Client: The target is large ribosomal subunit protein uL18 from Moorella thermoacetica.

Target sequence: MFIKKDRKLARQRKHLRVRRRLMGTPERPRLSVYRSLRHIYAQVIDDTRGVTLVAASTLDPALKGLESTGNITAARKVGELIARKALAKGINKVVFDRGGNIYHGRIAAVAEGAREAGLNF

Starting minibinder sequence: ESEEERFRAMLILPKNDEGRIVAEIIVDVQGDGWHYVALHARGMYRFQKVGKAKDFRRALKKAEKIVRRYAEMGYRIEIFEN

Backbone model:
């Protein structure tokens, strides 16, 4: 008796393997970063419900007085702020989504600031 | 361009205090010199650029049409600007 592979199941497994999206859950939401020329935004997202749990940006009142809003220092402070907001809501762990950006410069600074402020990822 | 360091973020929040952000709209300039309207709403994976204009005021008008629809549904709007 020959055991044959199920071609339909094999196609399903191949299709699943090419899925590369990070998925935030209530237990471990997704930390996502959006940057513009002059400003940085971070969100913590529960993808199972499609909702943003907390957000922070370089225009938050807590970050008022920054000399520049689009540099590495500002990005680090946004990371610190989003982490503090997440921790205040009992969110300790995230998955980091660099949003197609390389892990460098401002994107890395957001992550570093968030880790320093106590987010686990 | 340099005197137009305008930025707007608009948070759409529930009427009751459910603690969730319903949507976020950002109007800001990108490196190509265009002002984009970026939207993140319930169910979206990340911000999507849903409009653009050559200046802040025109981009903001596009964003305000979106915000008006949320306001008409009874959501609260919080505005952040420089």
């Amino acid at each position: 008796m020959f055991i044959k592979k199920d071609r339909k199941l094999a196609r399903q497994r191949k299709h699943l393997r090419v899925r590369r999206r990070l998925m935030g859950t209530p237990e471990r939401p997704r930390l996502s970063v959006y940057r513009s020329l002059r400003h940085i935004y971070a969100q913590v997202i529960d993808d199972t419900r499609g909702v943003t749990l907390v957000a922070a940006s370089t225009l938050d009142p807590a970050l008022k007085g920054l000399e520049s809003t689009g540099n590495i220092t500002a990005a680090r402070k946004v990371g610190e702020l989003i982490a503090r907001k997440a921790l205040a809501k009992g969110i300790n762990k995230v998955v980091f989504d660099r949003g197609g950006n390389i892990y460098h410069g401002r994107i890395a600074a957001v992550a570093e600031g968030a880790r320093e402020a106590g987010l686990n990822f | 361009e340099s005197e137009e360091e305008r930025f707007r973020a608009m948070l759409i929040l529930p009427k009751n205090d459910e603690g969730r952000i319903v949507a976020e709209i950002i109007v800001d300039v990108q490196g190509d010199g265009w002002h984009y309207v970026a939207l993140h709403a319930r169910g979206m994976y990340r911000f999507q650029k849903v409009g653009k204009a050559k200046d802040f005021r025109r981009a903001l008008k596009k964003a305000e049409k979106i915000v008006r629809r949320y306001a008409e549904m009874g959501y609260r709007i919080e505005i952040f600007e420089n």

Consultant: All structures and binding effects discussed here are computed predictions, not experimental measurements.

Client: What does F47L do? The binder's Phe47 sits in a loop, against target Tyr34 and Gln43.

Consultant: This variant is expected to be a weaker binder than the starting design, our reference. It has no reliable pose, so its contacts are unknown. Leucine probably cannot cover the surface that the flat aromatic ring does.

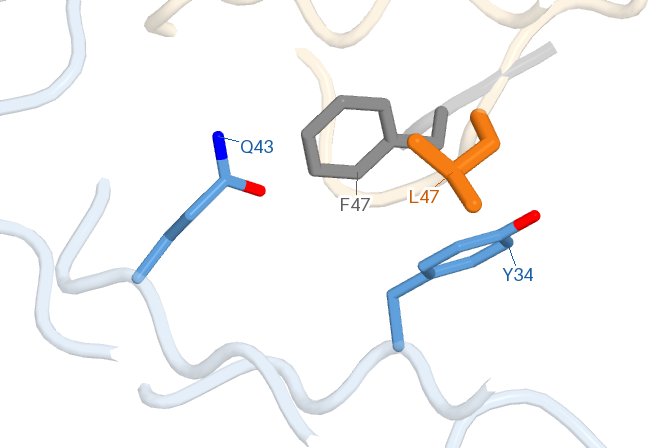
F47L beside target Tyr34 and Gln43, with the old side chain gray, the new one orange and target residues blue. The close-ups each come from a single predicted structure, whose polar contacts are dashed; the description keeps to bonds found in a majority of the models.

Client: And H40V? In binder strand 4, His40 hydrogen-bonds to target Gln43 and Thr52 and rests against Gln43 and Ile45.

Consultant: The modelled interface deteriorates, and the binder's placement becomes uncertain. Valine's side chain cannot form hydrogen bonds, which may be the cause.

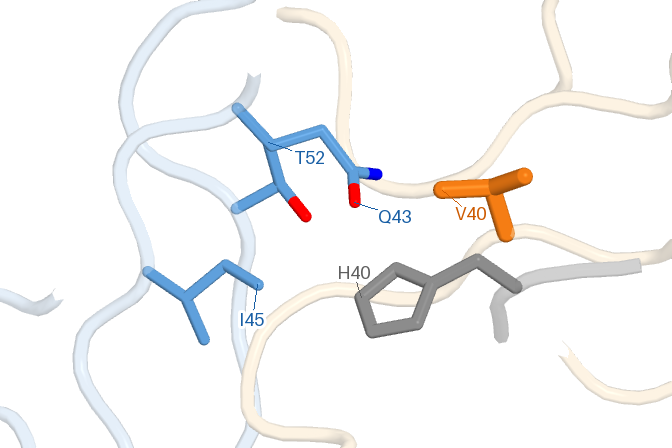
H40V with target Gln43, Ile45 and Thr52.

Client: Q30Y changes a strand 3 glutamine that hydrogen-bonds to target Tyr34 and touches Ser36.

Consultant: Weaker binding is predicted, with no dependable pose. A rigid, bulky tyrosine may be unable to put its polar group where glutamine's amide sits.

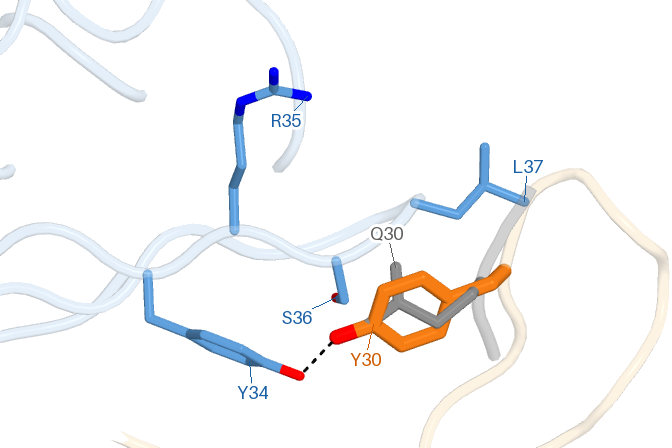
Q30Y near target Tyr34, Arg35, Ser36 and Leu37.

Client: What about E1D, at the binder's N-terminus? Glu1 makes no lasting contact with the target.

Consultant: The modelled interface is about as good as before, so the reference stays. Asp1 has no steady partner either and keeps the charge, which likely explains the tie. Elsewhere, binder Arg42 loses contact with target Val51.

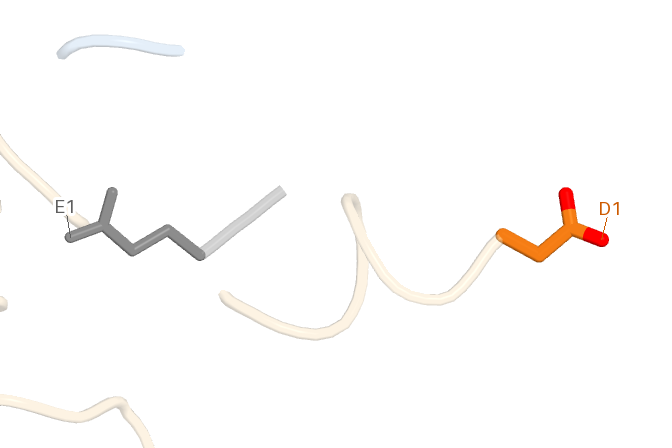
E1D, with no target residue close enough to draw.

Client: Binder Ile26, in strand 3, lies against target Tyr34 and Tyr41. How does I26K fare?

Consultant: It is expected to be a weaker binder. No clear pose emerges, but a flexible, charged lysine is plausibly a poor replacement for a branched hydrocarbon against those rings.

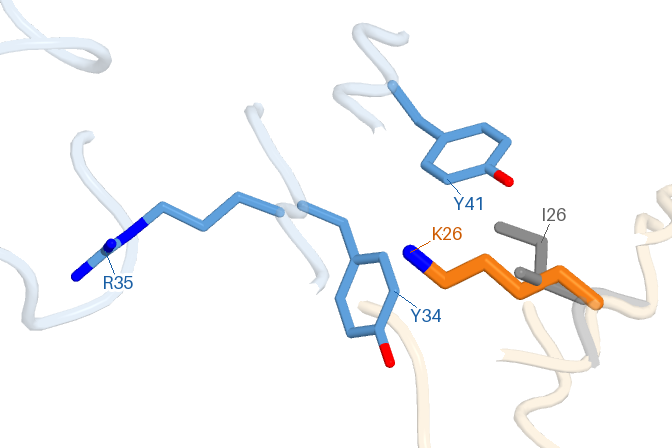
I26K with target Tyr34, Arg35 and Tyr41.

Client: Further along that strand, Asp28 touches and hydrogen-bonds to target Ser36. What happens with D28T?

Consultant: The modelled interface deteriorates, leaving no trustworthy arrangement to inspect. Threonine can hydrogen-bond, but it may lack the reach or negative charge that suits this site.

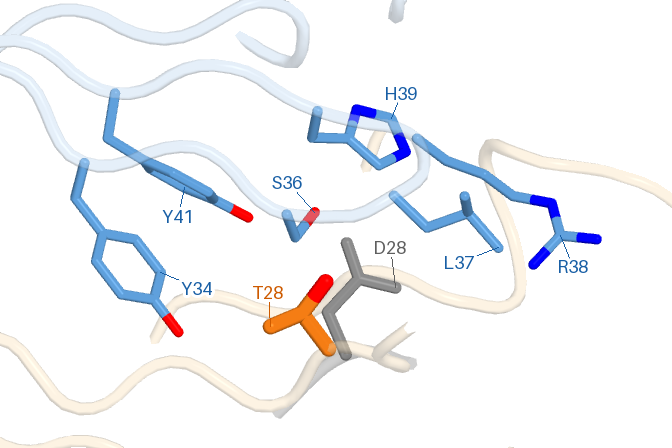
D28T among target residues including Ser36, Arg38, His39 and Tyr41.

Client: H40N replaces the binder histidine that meets target Gln43, Ile45 and Thr52.

Consultant: Predicted binding is weaker, and the pose is unresolved. Since both asparagine and valine fall short, polarity alone seems insufficient. Histidine may supply ring packing and hydrogen-bond geometry together.

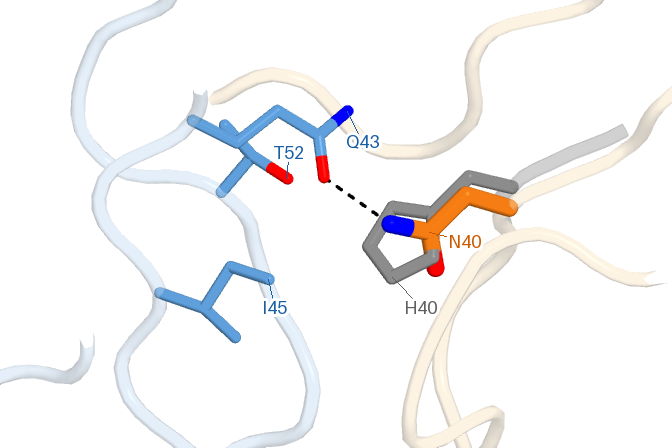
H40N beside target Gln43, Ile45 and Thr52.

Client: And I26S, at the isoleucine facing target Tyr34 and Tyr41?

Consultant: Here the modelled interface deteriorates, with no convincing placement. Serine is small and lysine long, but both are polar, suggesting that these tyrosines favor a hydrophobic partner.

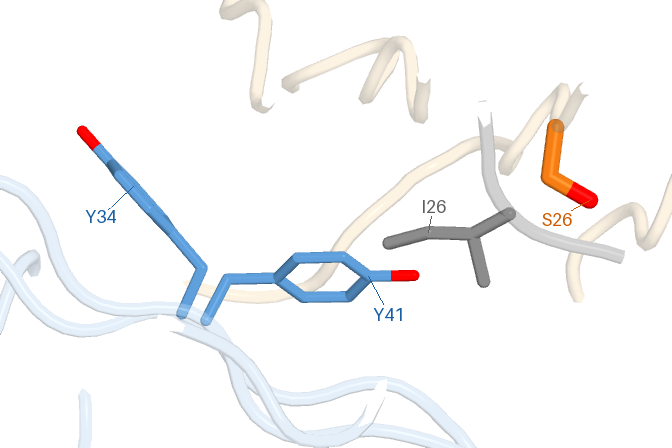
I26S with target Tyr34 and Tyr41.

Client: Binder loop residue Arg46 forms a salt bridge with target Asp97 and touches Gly99, while lying near the target's positive Arg30. What does R46W do?

Consultant: The variant is expected to bind more weakly and cannot be placed with confidence. Tryptophan removes both the possible repulsion and the salt bridge. Perhaps the bridge matters more, or the large ring fits poorly.

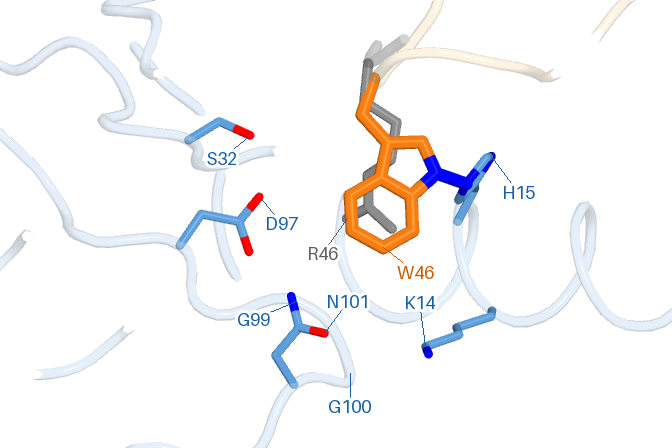
R46W among target residues including Ser32, Asp97 and Gly99.

Client: A38L alters a strand 4 alanine that contacts target Tyr34.

Consultant: This is expected to be a much stronger binder, and it becomes the reference. Leu38 still meets target Tyr34, probably filling space that alanine leaves empty.

Elsewhere, binder Glu5 gains a salt bridge to target Arg38, binder Phe7 reaches that same arginine, and binder Ile21 meets target Val54. Binder Asp28 stops packing against target Ser36, and binder Val29 loses its packing and backbone hydrogen bond with target Leu37.

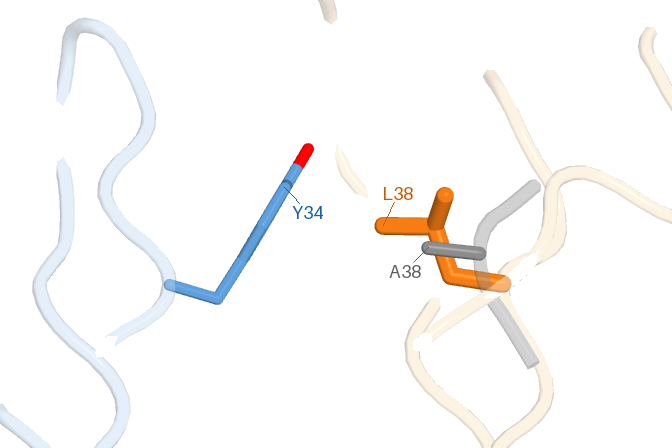
A38L beside target Tyr34.

Client: With Leu38 in place, what about R20L? Binder Arg20, in strand 2, lies against target Val51 and the like-charged Arg49.

Consultant: The modelled interface deteriorates sharply, and no reliable pose remains. Neighboring positive charges do not necessarily mark a flaw, as arginine's length and polar tip may outweigh any repulsion.

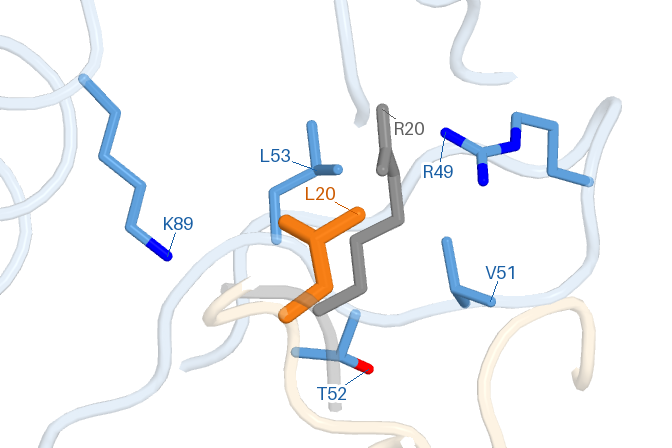
R20L among target residues including Arg49, Val51 and Thr52.

Client: In the reference, Phe80 of binder strand 6 covers target Leu59, Asp60 and Pro61. How does F80N compare?

Consultant: Far weaker binding is expected. Asn80 makes no steady target contact, and binder Glu5 and Phe7 lose target Arg38, although binder Asn82 picks up target Leu59. A small amide probably cannot replace a broad hydrophobic face against leucine and proline.

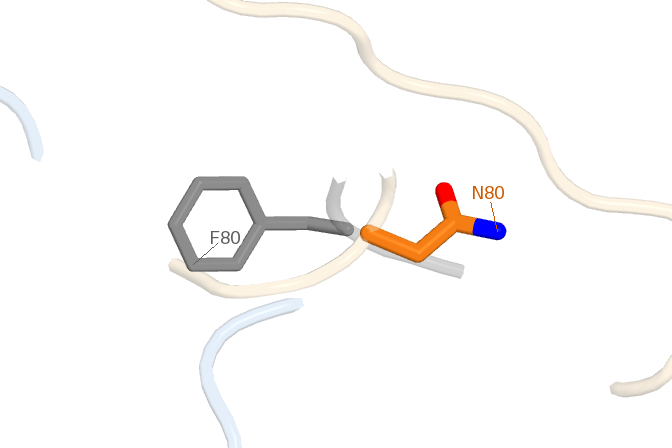
F80N, with no target residue near enough to show.

Client: R42F changes a loop arginine that only grazes target Arg49, Gly50 and Val51.

Consultant: The modelled interface deteriorates greatly. Phenylalanine brushes the same residues, but the pose shifts. Binder Phe7 loses target Arg38, binder Asp28 loses a hydrogen bond to target Tyr41, and binder Arg20 moves away from the charge of target Arg49. The shift may be responsible, since the local contacts do not explain the result.

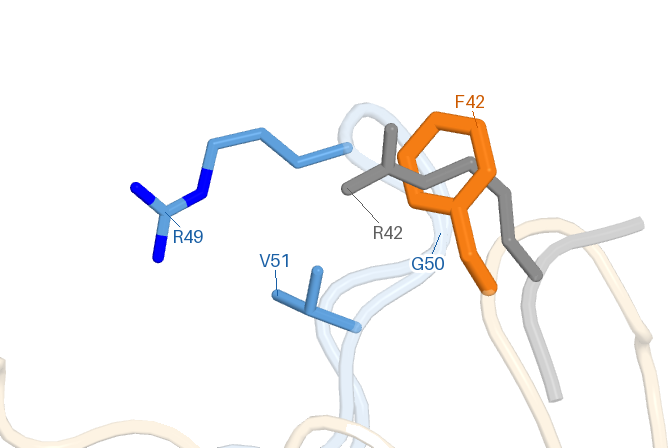
R42F with target Arg49, Gly50 and Val51.

Client: And L11M? Leu11, in binder strand 1, makes only marginal contact with target Ala55.

Consultant: The modelled interface improves, so Met11 joins Leu38 in the reference. Methionine settles against target Tyr41 and Ser57, likely because its unbranched, flexible chain reaches further.

Binder Ala9, Glu24 and Asp28 gain packing with target Leu59, Gln43 and Ser36, respectively. Binder Glu5 gives up target Arg38, and binder Phe7 loses target His39.

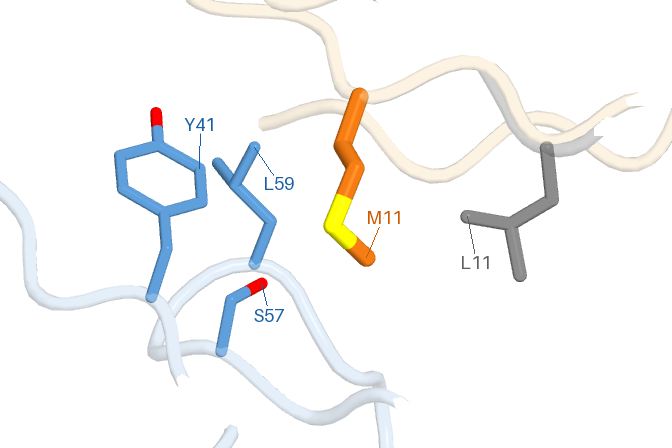
L11M with target Tyr41, Ser57 and Leu59.

Client: Binder Arg42 now just skims target Arg49 and Gly50. What does R42K do?

Consultant: Predicted binding is essentially unchanged, and the reference keeps arginine. Lysine makes the same faint contacts. Taken with the phenylalanine result, this suggests that the position suits a flexible, positive side chain.

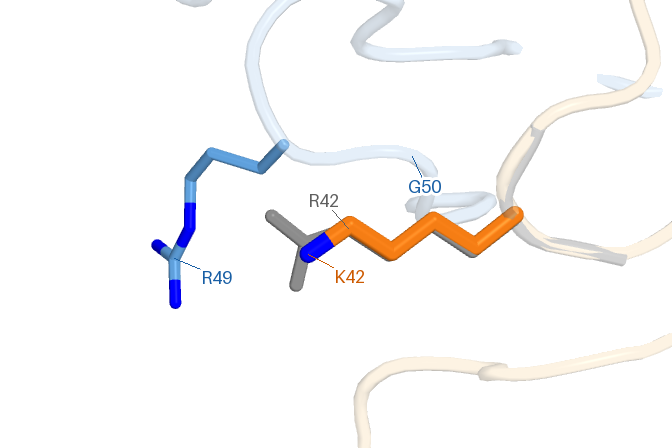
R42K beside target Arg49 and Gly50.

Client: What about R20W? Binder Arg20 still rests on target Val51, close to the target's Arg49.

Consultant: It is expected to be a far weaker binder, with no settled pose. Neither leucine nor tryptophan replaces arginine, so hydrophobic bulk seems unsuitable here, though the contacts do not show why the penalty is so large.

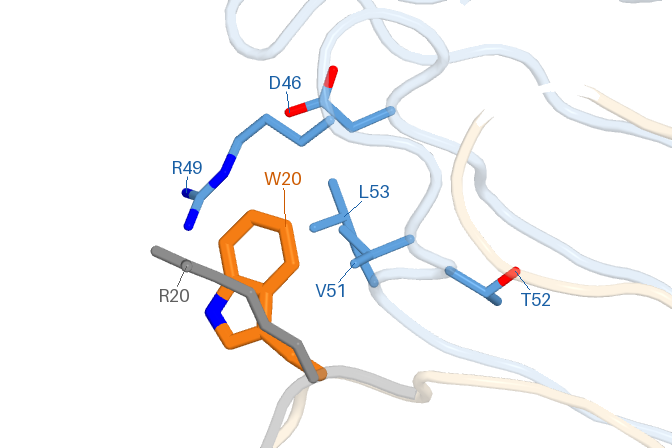
R20W among target residues including Asp46, Arg49 and Val51.

Client: Which design is best overall?

Consultant: The one carrying A38L+L11M, which is expected to be a much stronger binder than the start and has a confidently modelled interface.

Its sequence: ESEEERFRAMMILPKNDEGRIVAEIIVDVQGDGWHYVLLHARGMYRFQKVGKAKDFRRALKKAEKIVRRYAEMGYRIEIFEN

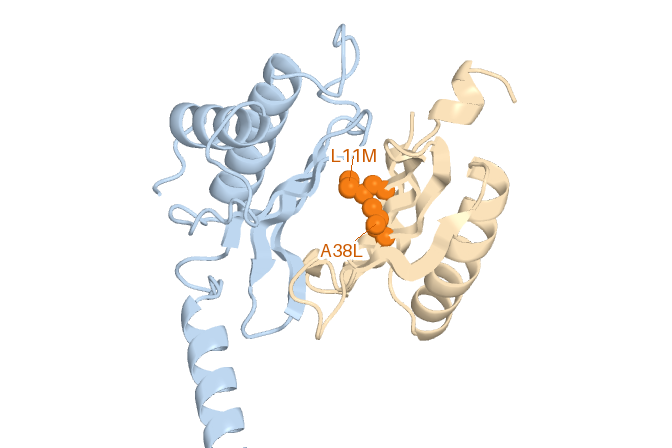
The final complex, with the target pale blue, the binder pale orange and the A38L+L11M side chains as orange spheres.

Client: So what does this target want from a binder?

Consultant: The predictions favor hydrophobic coverage of target Tyr34 and Tyr41, supplied by binder Leu38, Phe47, Ile26 and Met11. Leucine does much better than alanine at binder position 38, and methionine better than leucine at 11. They also favor the ring of binder Phe80 over the target loop from Leu59 to Pro61.

Around that packing, they favor specific polar pairs: binder His40 with target Gln43, binder Gln30 with target Tyr34, binder Asp28 with target Ser36 and Tyr41, and binder Arg46 with target Asp97. Binder Tyr45 also contacts target Arg21, Leu22 and Arg30, but no variant tests it.

On the binder, the predictions favor keeping arginine at 20 and arginine or lysine at 42. They argue against hydrophobic substitutions at those two positions, polar ones at 26, and smaller side chains in place of the rings at 40, 47 and 80.